Fitting a nanobody to a helix and strand of SepF

A phenylalanine projected from a helix of the cell division protein SepF, from Fusobacteriaceae, and the side chains of a designed nanobody gathered around its ring. All structures and binding changes described here came from computer predictions, and none was measured.

The target sequence was: MVADNNNVDIVFLKPSKFEDCVICAKYIKEDKIVNMNLSQLDDKDSRRVLDYVAGAIFITKADIVNVGNRIFCSVPVNKSFLNETDRESVRDYETEEEIIRG

The starting nanobody was: QLQLVESGGGLVQAGGSMRLSCAASGSIGFHQMGWHRQAPGKQRELVAAILFSVTKYDDSVKGRFTISRDNTKNTVYLQMNSLKVEDTAVYYCARRVYRNGRFYDYWGQGTQVTVSS

Residues are numbered sequentially along each chain, not by an antibody scheme. The phenylalanine, target Phe58, met binder Gln32 in the first binding loop (CDR1) and Ala49, Leu51, Val54 and Lys56 in CDR2. Nearby, binder Phe52 lay against target Leu50 and Ile64, and binder Ser53 hydrogen-bonded to target Arg47 and Asp51. In CDR3, Tyr98 rested on target Asp63 and Val77. Each step made replacements in the best design so far, called the current lead.

The first step scored I50W, and the predicted verdict was a large loss. Binder Ile50, in CDR2, had only grazed target Phe58, and with tryptophan there the nanobody could not be placed reliably. The bulky ring may have disturbed neighbors that lay against the helix.

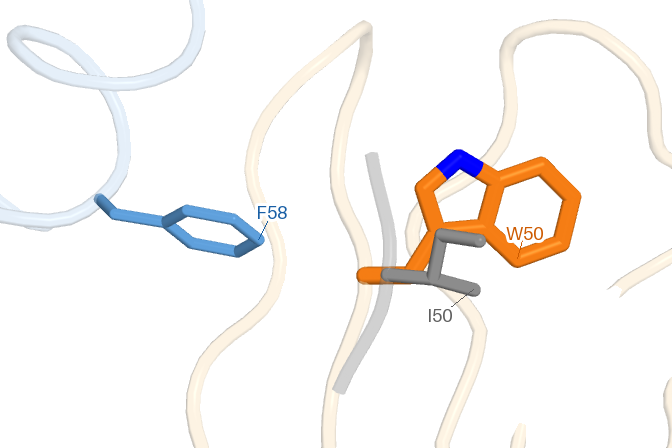
I50W overlaid on the earlier pose, with the old side chain gray, the new one orange and target Phe58 blue. Only one of the repeated predictions is pictured each time, with dashes for its possible hydrogen bonds; the discussion ignores those that don't recur across predictions.

S27I, I50P and Y98F together were predicted to render the binder less potent. Binder Ser27 had touched target Tyr93 and hydrogen-bonded to Glu96, a bond that an isoleucine side chain cannot make. Proline also constrained the CDR2 backbone, and position 98 lost its hydroxyl. No dependable complex emerged to separate these effects, and the starting design remained the lead.

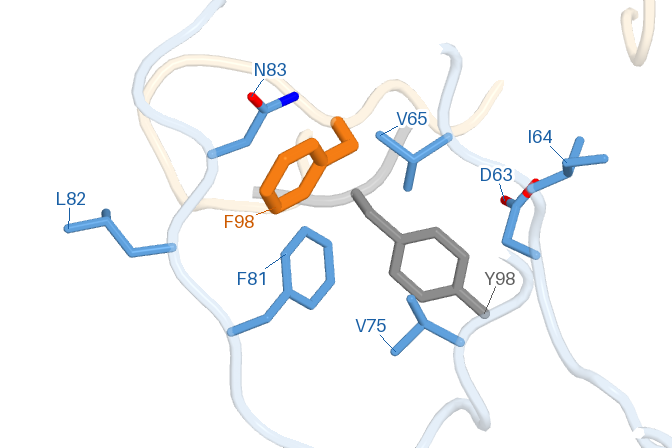
Y98F overlaid on the earlier pose, near target Asp63, Val65 and Phe81.

A variant carrying Q32K and K56N was built next, and it was modelled as much the stronger binder. Both positions kept their contact with target Phe58, while Lys32 added a salt bridge to target Asp63 and a hydrogen bond to the backbone of Ala62. Lysine plausibly suited this spot because its long carbon chain can lie along a ring while its charged tip reaches an acid. The pose shifted, bringing binder Leu51, Phe52 and Arg96 against target Ile64, Phe72 and Asp63, respectively, and taking Tyr98 off target Val77. Both replacements were carried forward.

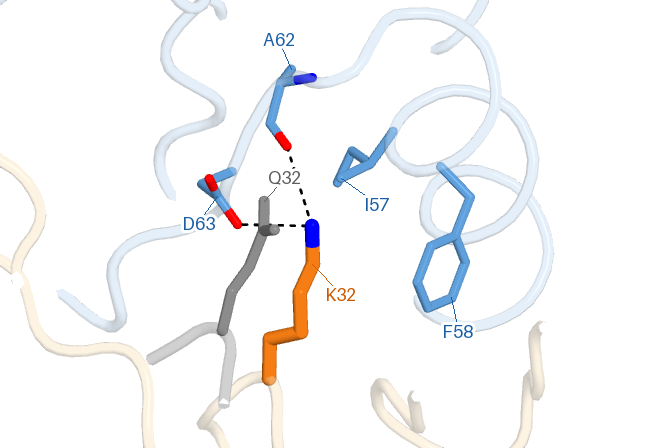
Q32K with target Ile57, Phe58, Ala62 and Asp63.

For L51D, computed binding was greatly weakened relative to the current lead. Binder Leu51 had occupied a hydrophobic patch formed by target Ala54, Ile57, Phe58 and Ile64. Aspartate gave no credible bound arrangement, probably because burying a charge among nonpolar groups is costly.

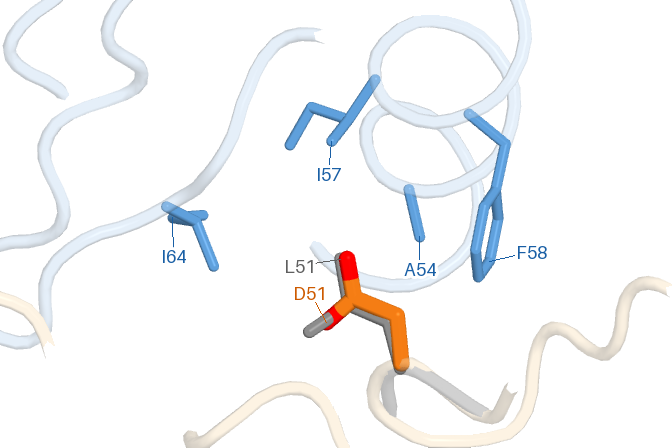
L51D overlaid on the earlier pose, among target Ala54, Ile57, Phe58 and Ile64.

The Y98L variant received a predicted verdict of impaired binding. In the current lead, binder Tyr98 lay against target Val65 and Phe81 and hydrogen-bonded to the Phe81 backbone. Leucine kept both nonpolar contacts in a shifted pose but lacked the bond, which may explain the loss in this setting.

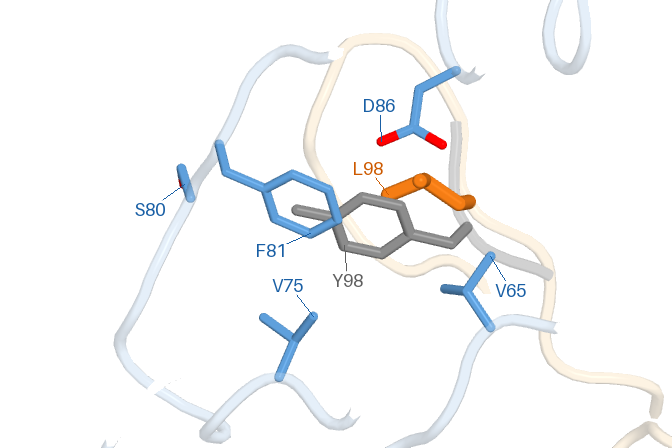
Y98L with target Val65, Val75, Ser80 and Phe81.

Scoring N56V, G101L and F103H together gave a predicted loss. Binder Val56 still met target Phe58, and Leu101 settled against target Ser80. Phe103 in CDR3, however, had covered target Asp63, Ile64, Val65 and Val75, whereas the more polar histidine only brushed target Asn83. The pose moved, and binder Tyr98 lost its Val65 contact and its bond to Phe81. Uncovering the target strands was a plausible cause, though not an isolated one.

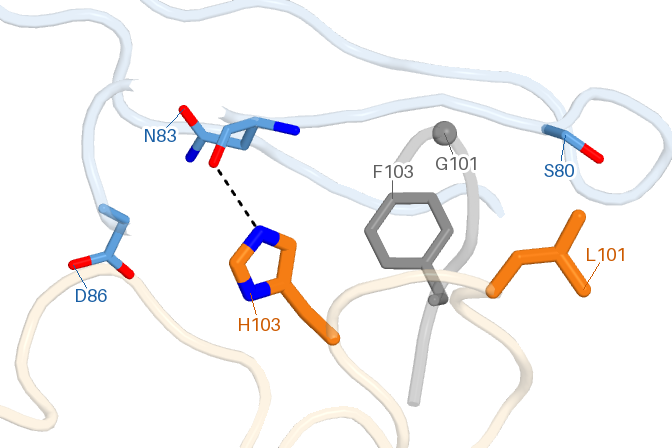
F103H and G101L near target Ser80, Asn83 and Asp86, with the old binder overlaid on the new pose.

L51S, Y98Q and R99I were predicted to leave the binder far less potent, and no trustworthy pose was found. Serine and glutamine put polar groups where binder Leu51 and Tyr98 had covered hydrophobic surface. Isoleucine could not reproduce the hydrogen bond from binder Arg99 to target Thr95. Any of these could have contributed.

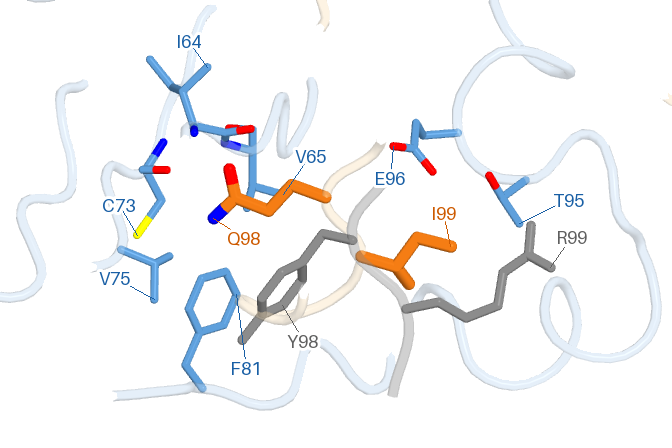
Y98Q and R99I overlaid on the earlier pose, near target Val65, Phe81 and Thr95.

Built from the current lead, the variant with Y98L and N100G was modelled as the weaker binder. Binder Leu98 touched target Phe81 but kept neither tyrosine's hydrogen bond nor its contact with target Val65, and glycine gave up the contact between Asn100 and target Val90. In the altered pose, binder Gly101 gained a backbone hydrogen bond with target Phe81, apparently too little to compensate.

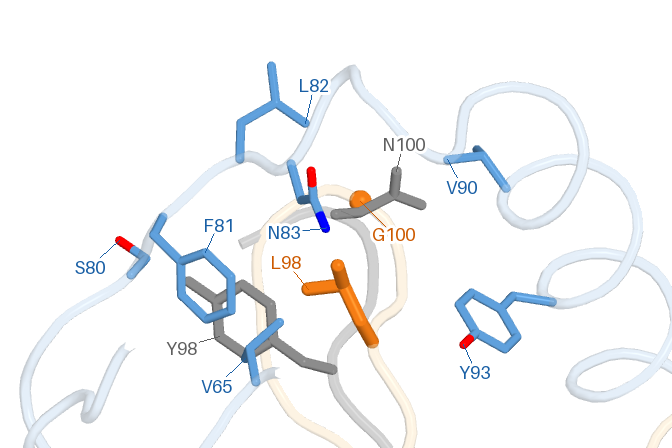
Y98L and N100G with target Val65, Phe81 and Val90.

With A49P, S53T and F103N, predicted binding was sharply weakened. Binder Ala49 had touched target Phe58, Ser53 had hydrogen-bonded to target Asp51, and Phe103 had covered the strands. The variant's placement was uncertain, but proline may have distorted CDR2, and asparagine offered little of the lost ring's nonpolar surface.

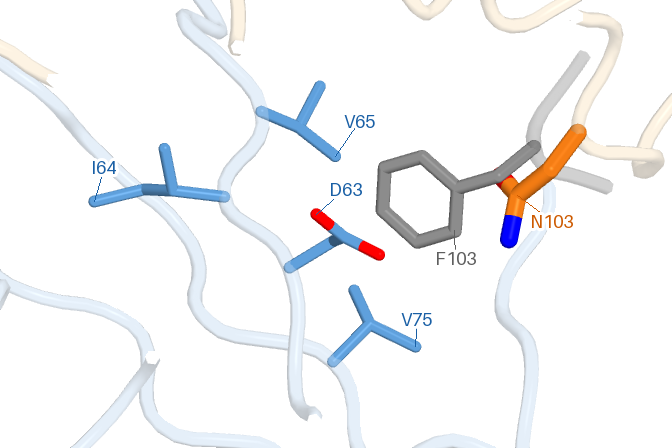
F103N overlaid on the earlier pose, beside target Asp63, Ile64, Val65 and Val75.

For L51F, the computed verdict was a severely impaired binder, with no reliable complex. Phenylalanine preserved the hydrophobic character of binder Leu51, so that property alone seemed insufficient. The space among target Ala54, Ile57, Phe58 and Ile64 probably fitted a branched leucine better than a larger, flat ring.

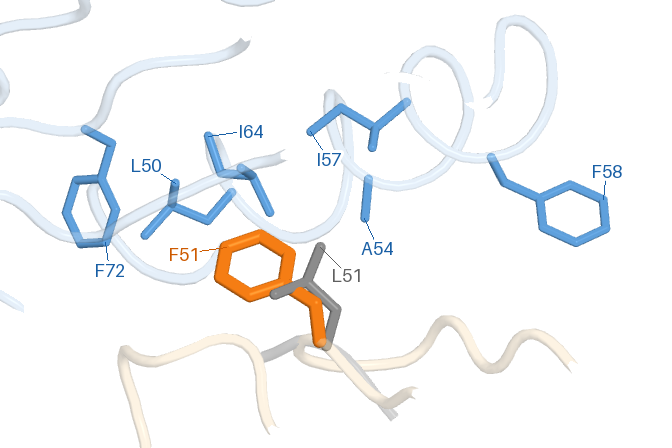
L51F with target Ala54, Ile57, Phe58 and Ile64.

The next step scored F30Y, L51F and R99L, and the prediction was a large loss. Phe30 in CDR1 had rested on target Asn66 and Phe72, and binder Arg99 had bonded to target Thr95. The new contacts could not be established. Since L51F had been so damaging alone, the result said little about the other two replacements.

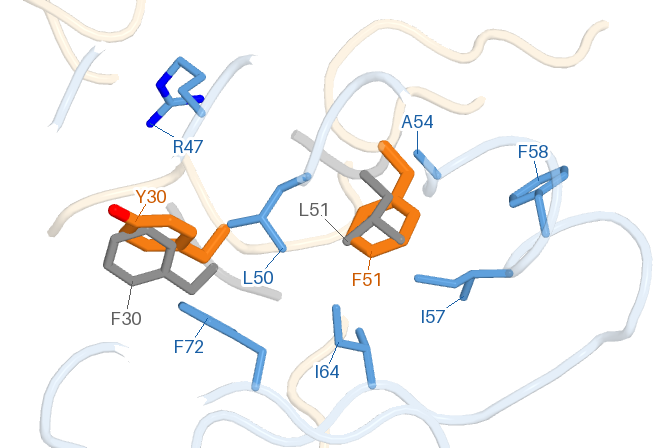
L51F and F30Y with target Ala54, Phe58, Ile64 and Phe72.

F103Y was predicted to make the binder far less potent, and it yielded no convincing pose. The only addition was a hydroxyl on the ring that lay over target Asp63, Ile64, Val65 and Val75. That group may have lacked room, or been buried without a hydrogen-bonding partner.

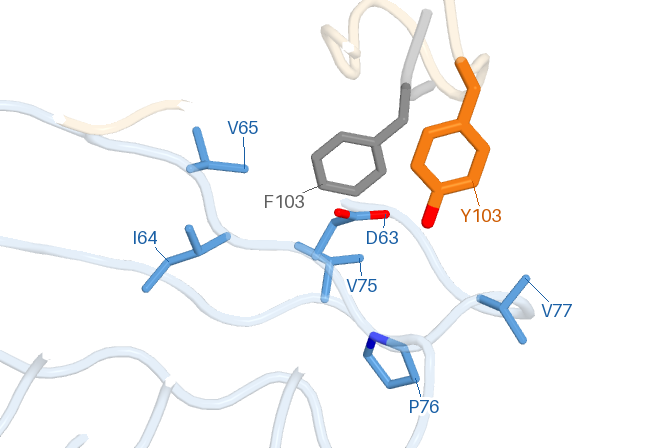
F103Y overlaid on the earlier pose, beside target Asp63, Ile64, Val65 and Val75.

A variant built with F30H, L51K and R95Q was computed to be much the weaker binder, and its position on the target was unresolved. Arg95 in CDR3 had made no lasting target contact, while histidine made position 30 more polar. Lysine in the hydrophobic seat of binder Leu51 was the likeliest cause, given the result with aspartate, but it was not tested alone.

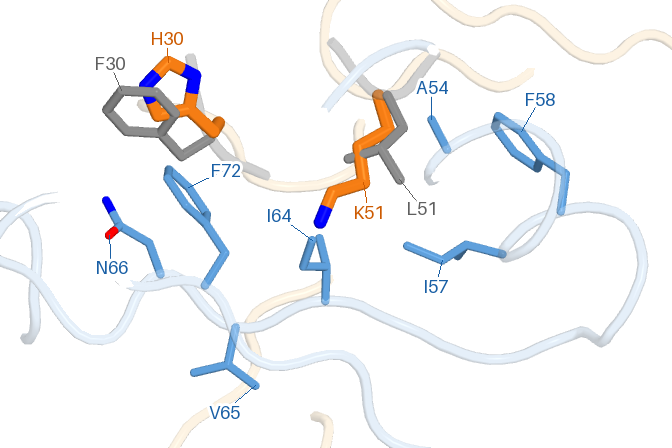
L51K and F30H overlaid on the earlier pose, near target Phe58, Ile64, Asn66 and Phe72.

For G29A, H31N and N56K, predicted binding was about unchanged, and the current lead was kept. CDR1 positions 29 and 31 made no persistent target contact before or after. The restored Lys56 lay on target Phe58 as asparagine had, although binder Phe52 lost touch with target Phe72. This tolerance of lysine suggested that the earlier gain owed more to Q32K than to K56N.

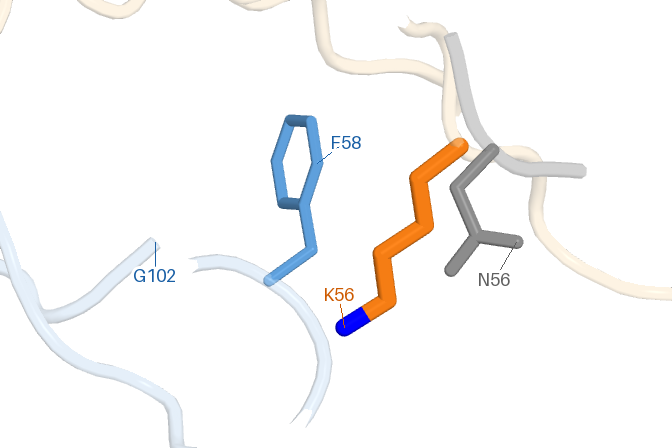
N56K with target Phe58 and Gly102.

The variant with R99P and F103I drew a predicted verdict of greatly impaired binding, with no dependable placement. Proline removed the side chain that had bonded to target Thr95 and may have bent CDR3. Isoleucine, though nonpolar, may not have covered the target strands as the flat ring of binder Phe103 had.

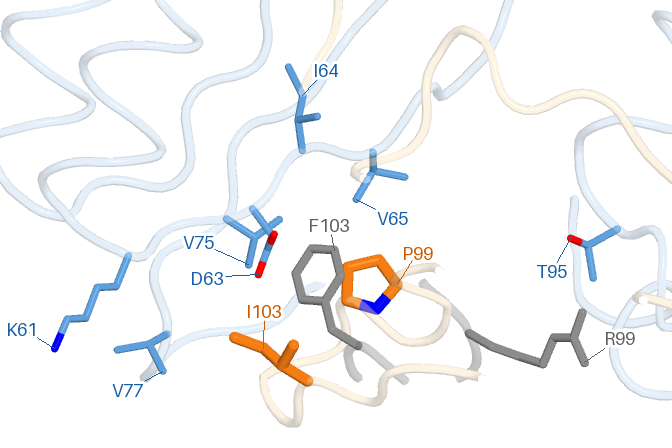
R99P and F103I overlaid on the earlier pose, near target Asp63, Val65, Val75 and Thr95.

Scored together, F30W and R96H gave a predicted loss. Binder Trp30 kept the contacts with target Asn66 and Phe72, but His96 in CDR3 scarcely reached target Asp63, with which arginine had formed a salt bridge. As the pose changed, binder Phe103 also left Asp63, and Tyr98 lost its contact with target Val65 and its bond to Phe81. The shorter, mostly uncharged histidine was a plausible cause, although the bulk of tryptophan could have contributed.

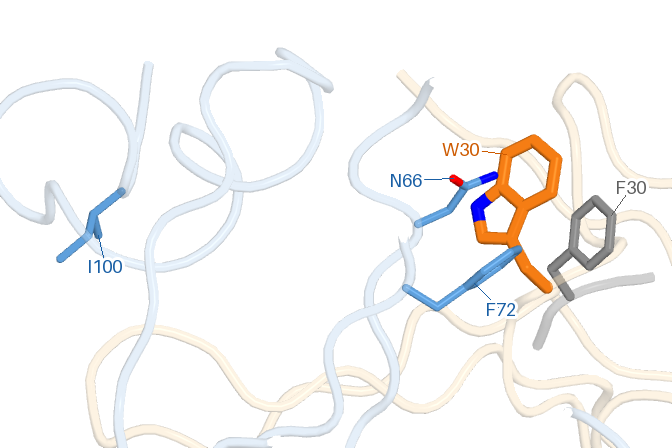
F30W with target Asn66, Phe72 and Ile100.

F30D, V97S and Y98L were predicted to render the binder more potent. Binder Asp30 hydrogen-bonded to target Asn66 while still touching Phe72, and position 97 had no stable target contact in either form. Binder Leu98 lay on target Val65 and bonded through its backbone to target Asn83. In the new pose, binder Arg99 gained a contact with target Leu82, a backbone hydrogen bond with Asn83 and a salt bridge with Glu84. Against this, binder Lys32 lost its bonds to target Ala62 and Asp63, and Arg96 no longer lay closely against Asp63. Y98L had lowered predicted binding alone, so its companions apparently outweighed or altered its effect. All three entered the current lead.

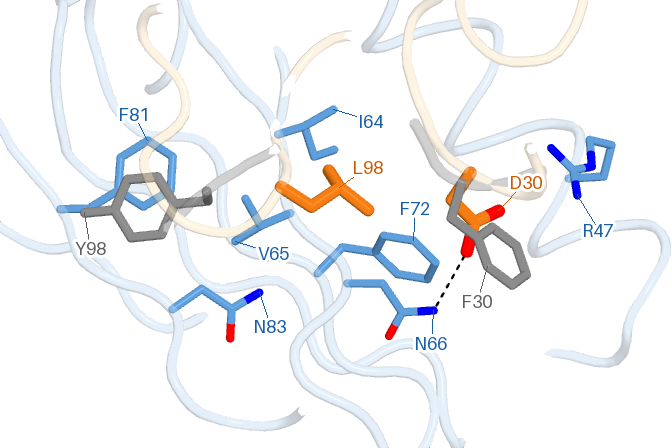
Y98L and F30D with target Val65, Asn66, Phe72, Phe81 and Asn83.

The F52L variant, built from this lead, was modelled as a far weaker binder. Binder Phe52 had spanned target Leu50, Ile64 and Phe72, whereas leucine reached only Leu50. The nanobody shifted, and its Arg102 lost a salt bridge to target Asp63 and a hydrogen bond to the Pro76 backbone. The larger ring seemed necessary to bridge the helix and strands.

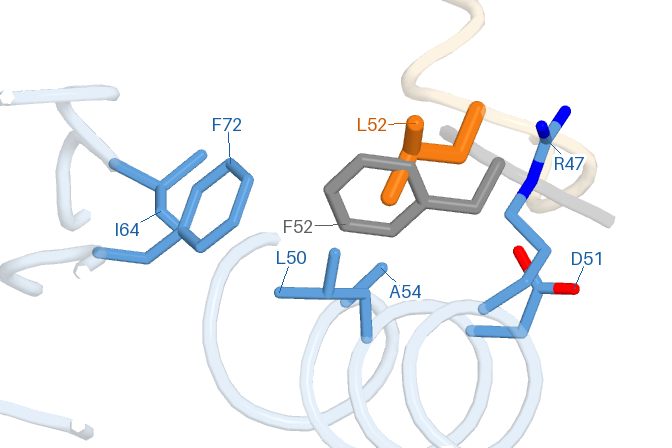
F52L with target Leu50, Ile64 and Phe72.

With H31Y, computed binding improved relative to the current lead, and the replacement was kept. Neither histidine nor tyrosine at this CDR1 position held a contact with the target, so direct contacts did not explain the gain. The pose adjusted, settling binder Asp30, Arg96 and Leu98 against target Asn66, Asp63 and Phe81, respectively, while both backbone bonds to target Asn83 and the contact between Arg99 and target Leu82 disappeared. Tyrosine may have acted indirectly, through the shape of the loops.

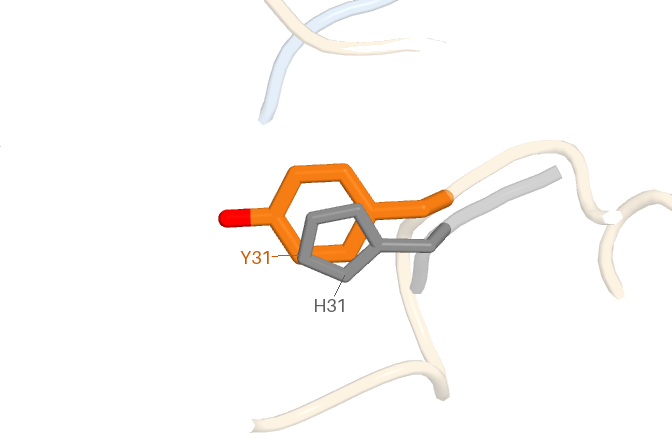
H31Y, with no target residue close enough to be drawn.

The best design overall carried F30D, H31Y, Q32K, K56N, V97S and Y98L. It was predicted to bind far better than the starting nanobody, and its interface was modelled with confidence.

Its sequence was: QLQLVESGGGLVQAGGSMRLSCAASGSIGDYKMGWHRQAPGKQRELVAAILFSVTNYDDSVKGRFTISRDNTKNTVYLQMNSLKVEDTAVYYCARRSLRNGRFYDYWGQGTQVTVSS

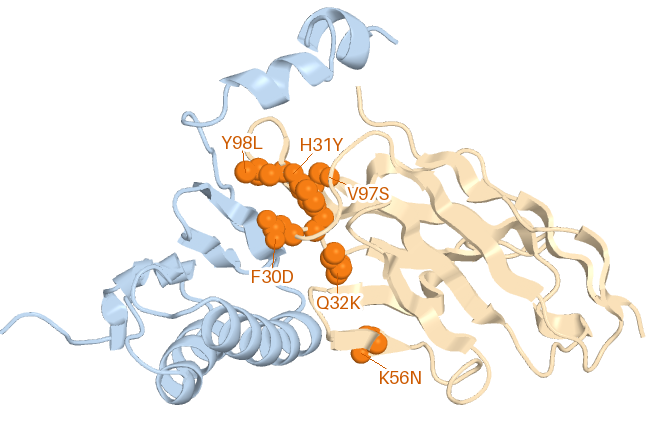
The final complex, with the target pale blue, the binder pale orange and the side chains that differ from the start shown as orange spheres.

For this target, the predictions favored a closely fitted hydrophobic core. It consisted of leucine at binder position 51 against target Ala54, Ile57, Phe58 and Ile64, phenylalanine at 52 across target Leu50, Ile64 and Phe72, and phenylalanine at 103 over target Asp63, Ile64, Val65 and Val75. Binder Lys32, Ala49, Val54 and Asn56 surrounded target Phe58, with lysine apparently also acceptable at 56.

Around that core, the favored designs kept binder Arg96 near target Asp63 and Ser53 beside target Asp51. Binder Asp30, bonded to target Asn66, was favored in combination with Ser97 and Leu98, and tyrosine was then preferred at 31. The predictions argued against charged, polar or aromatic residues at 51, tryptophan at 50, the smaller leucine at 52 and even an added hydroxyl at 103. Every variant with a new proline in a binding loop also fared worse, though always alongside other replacements.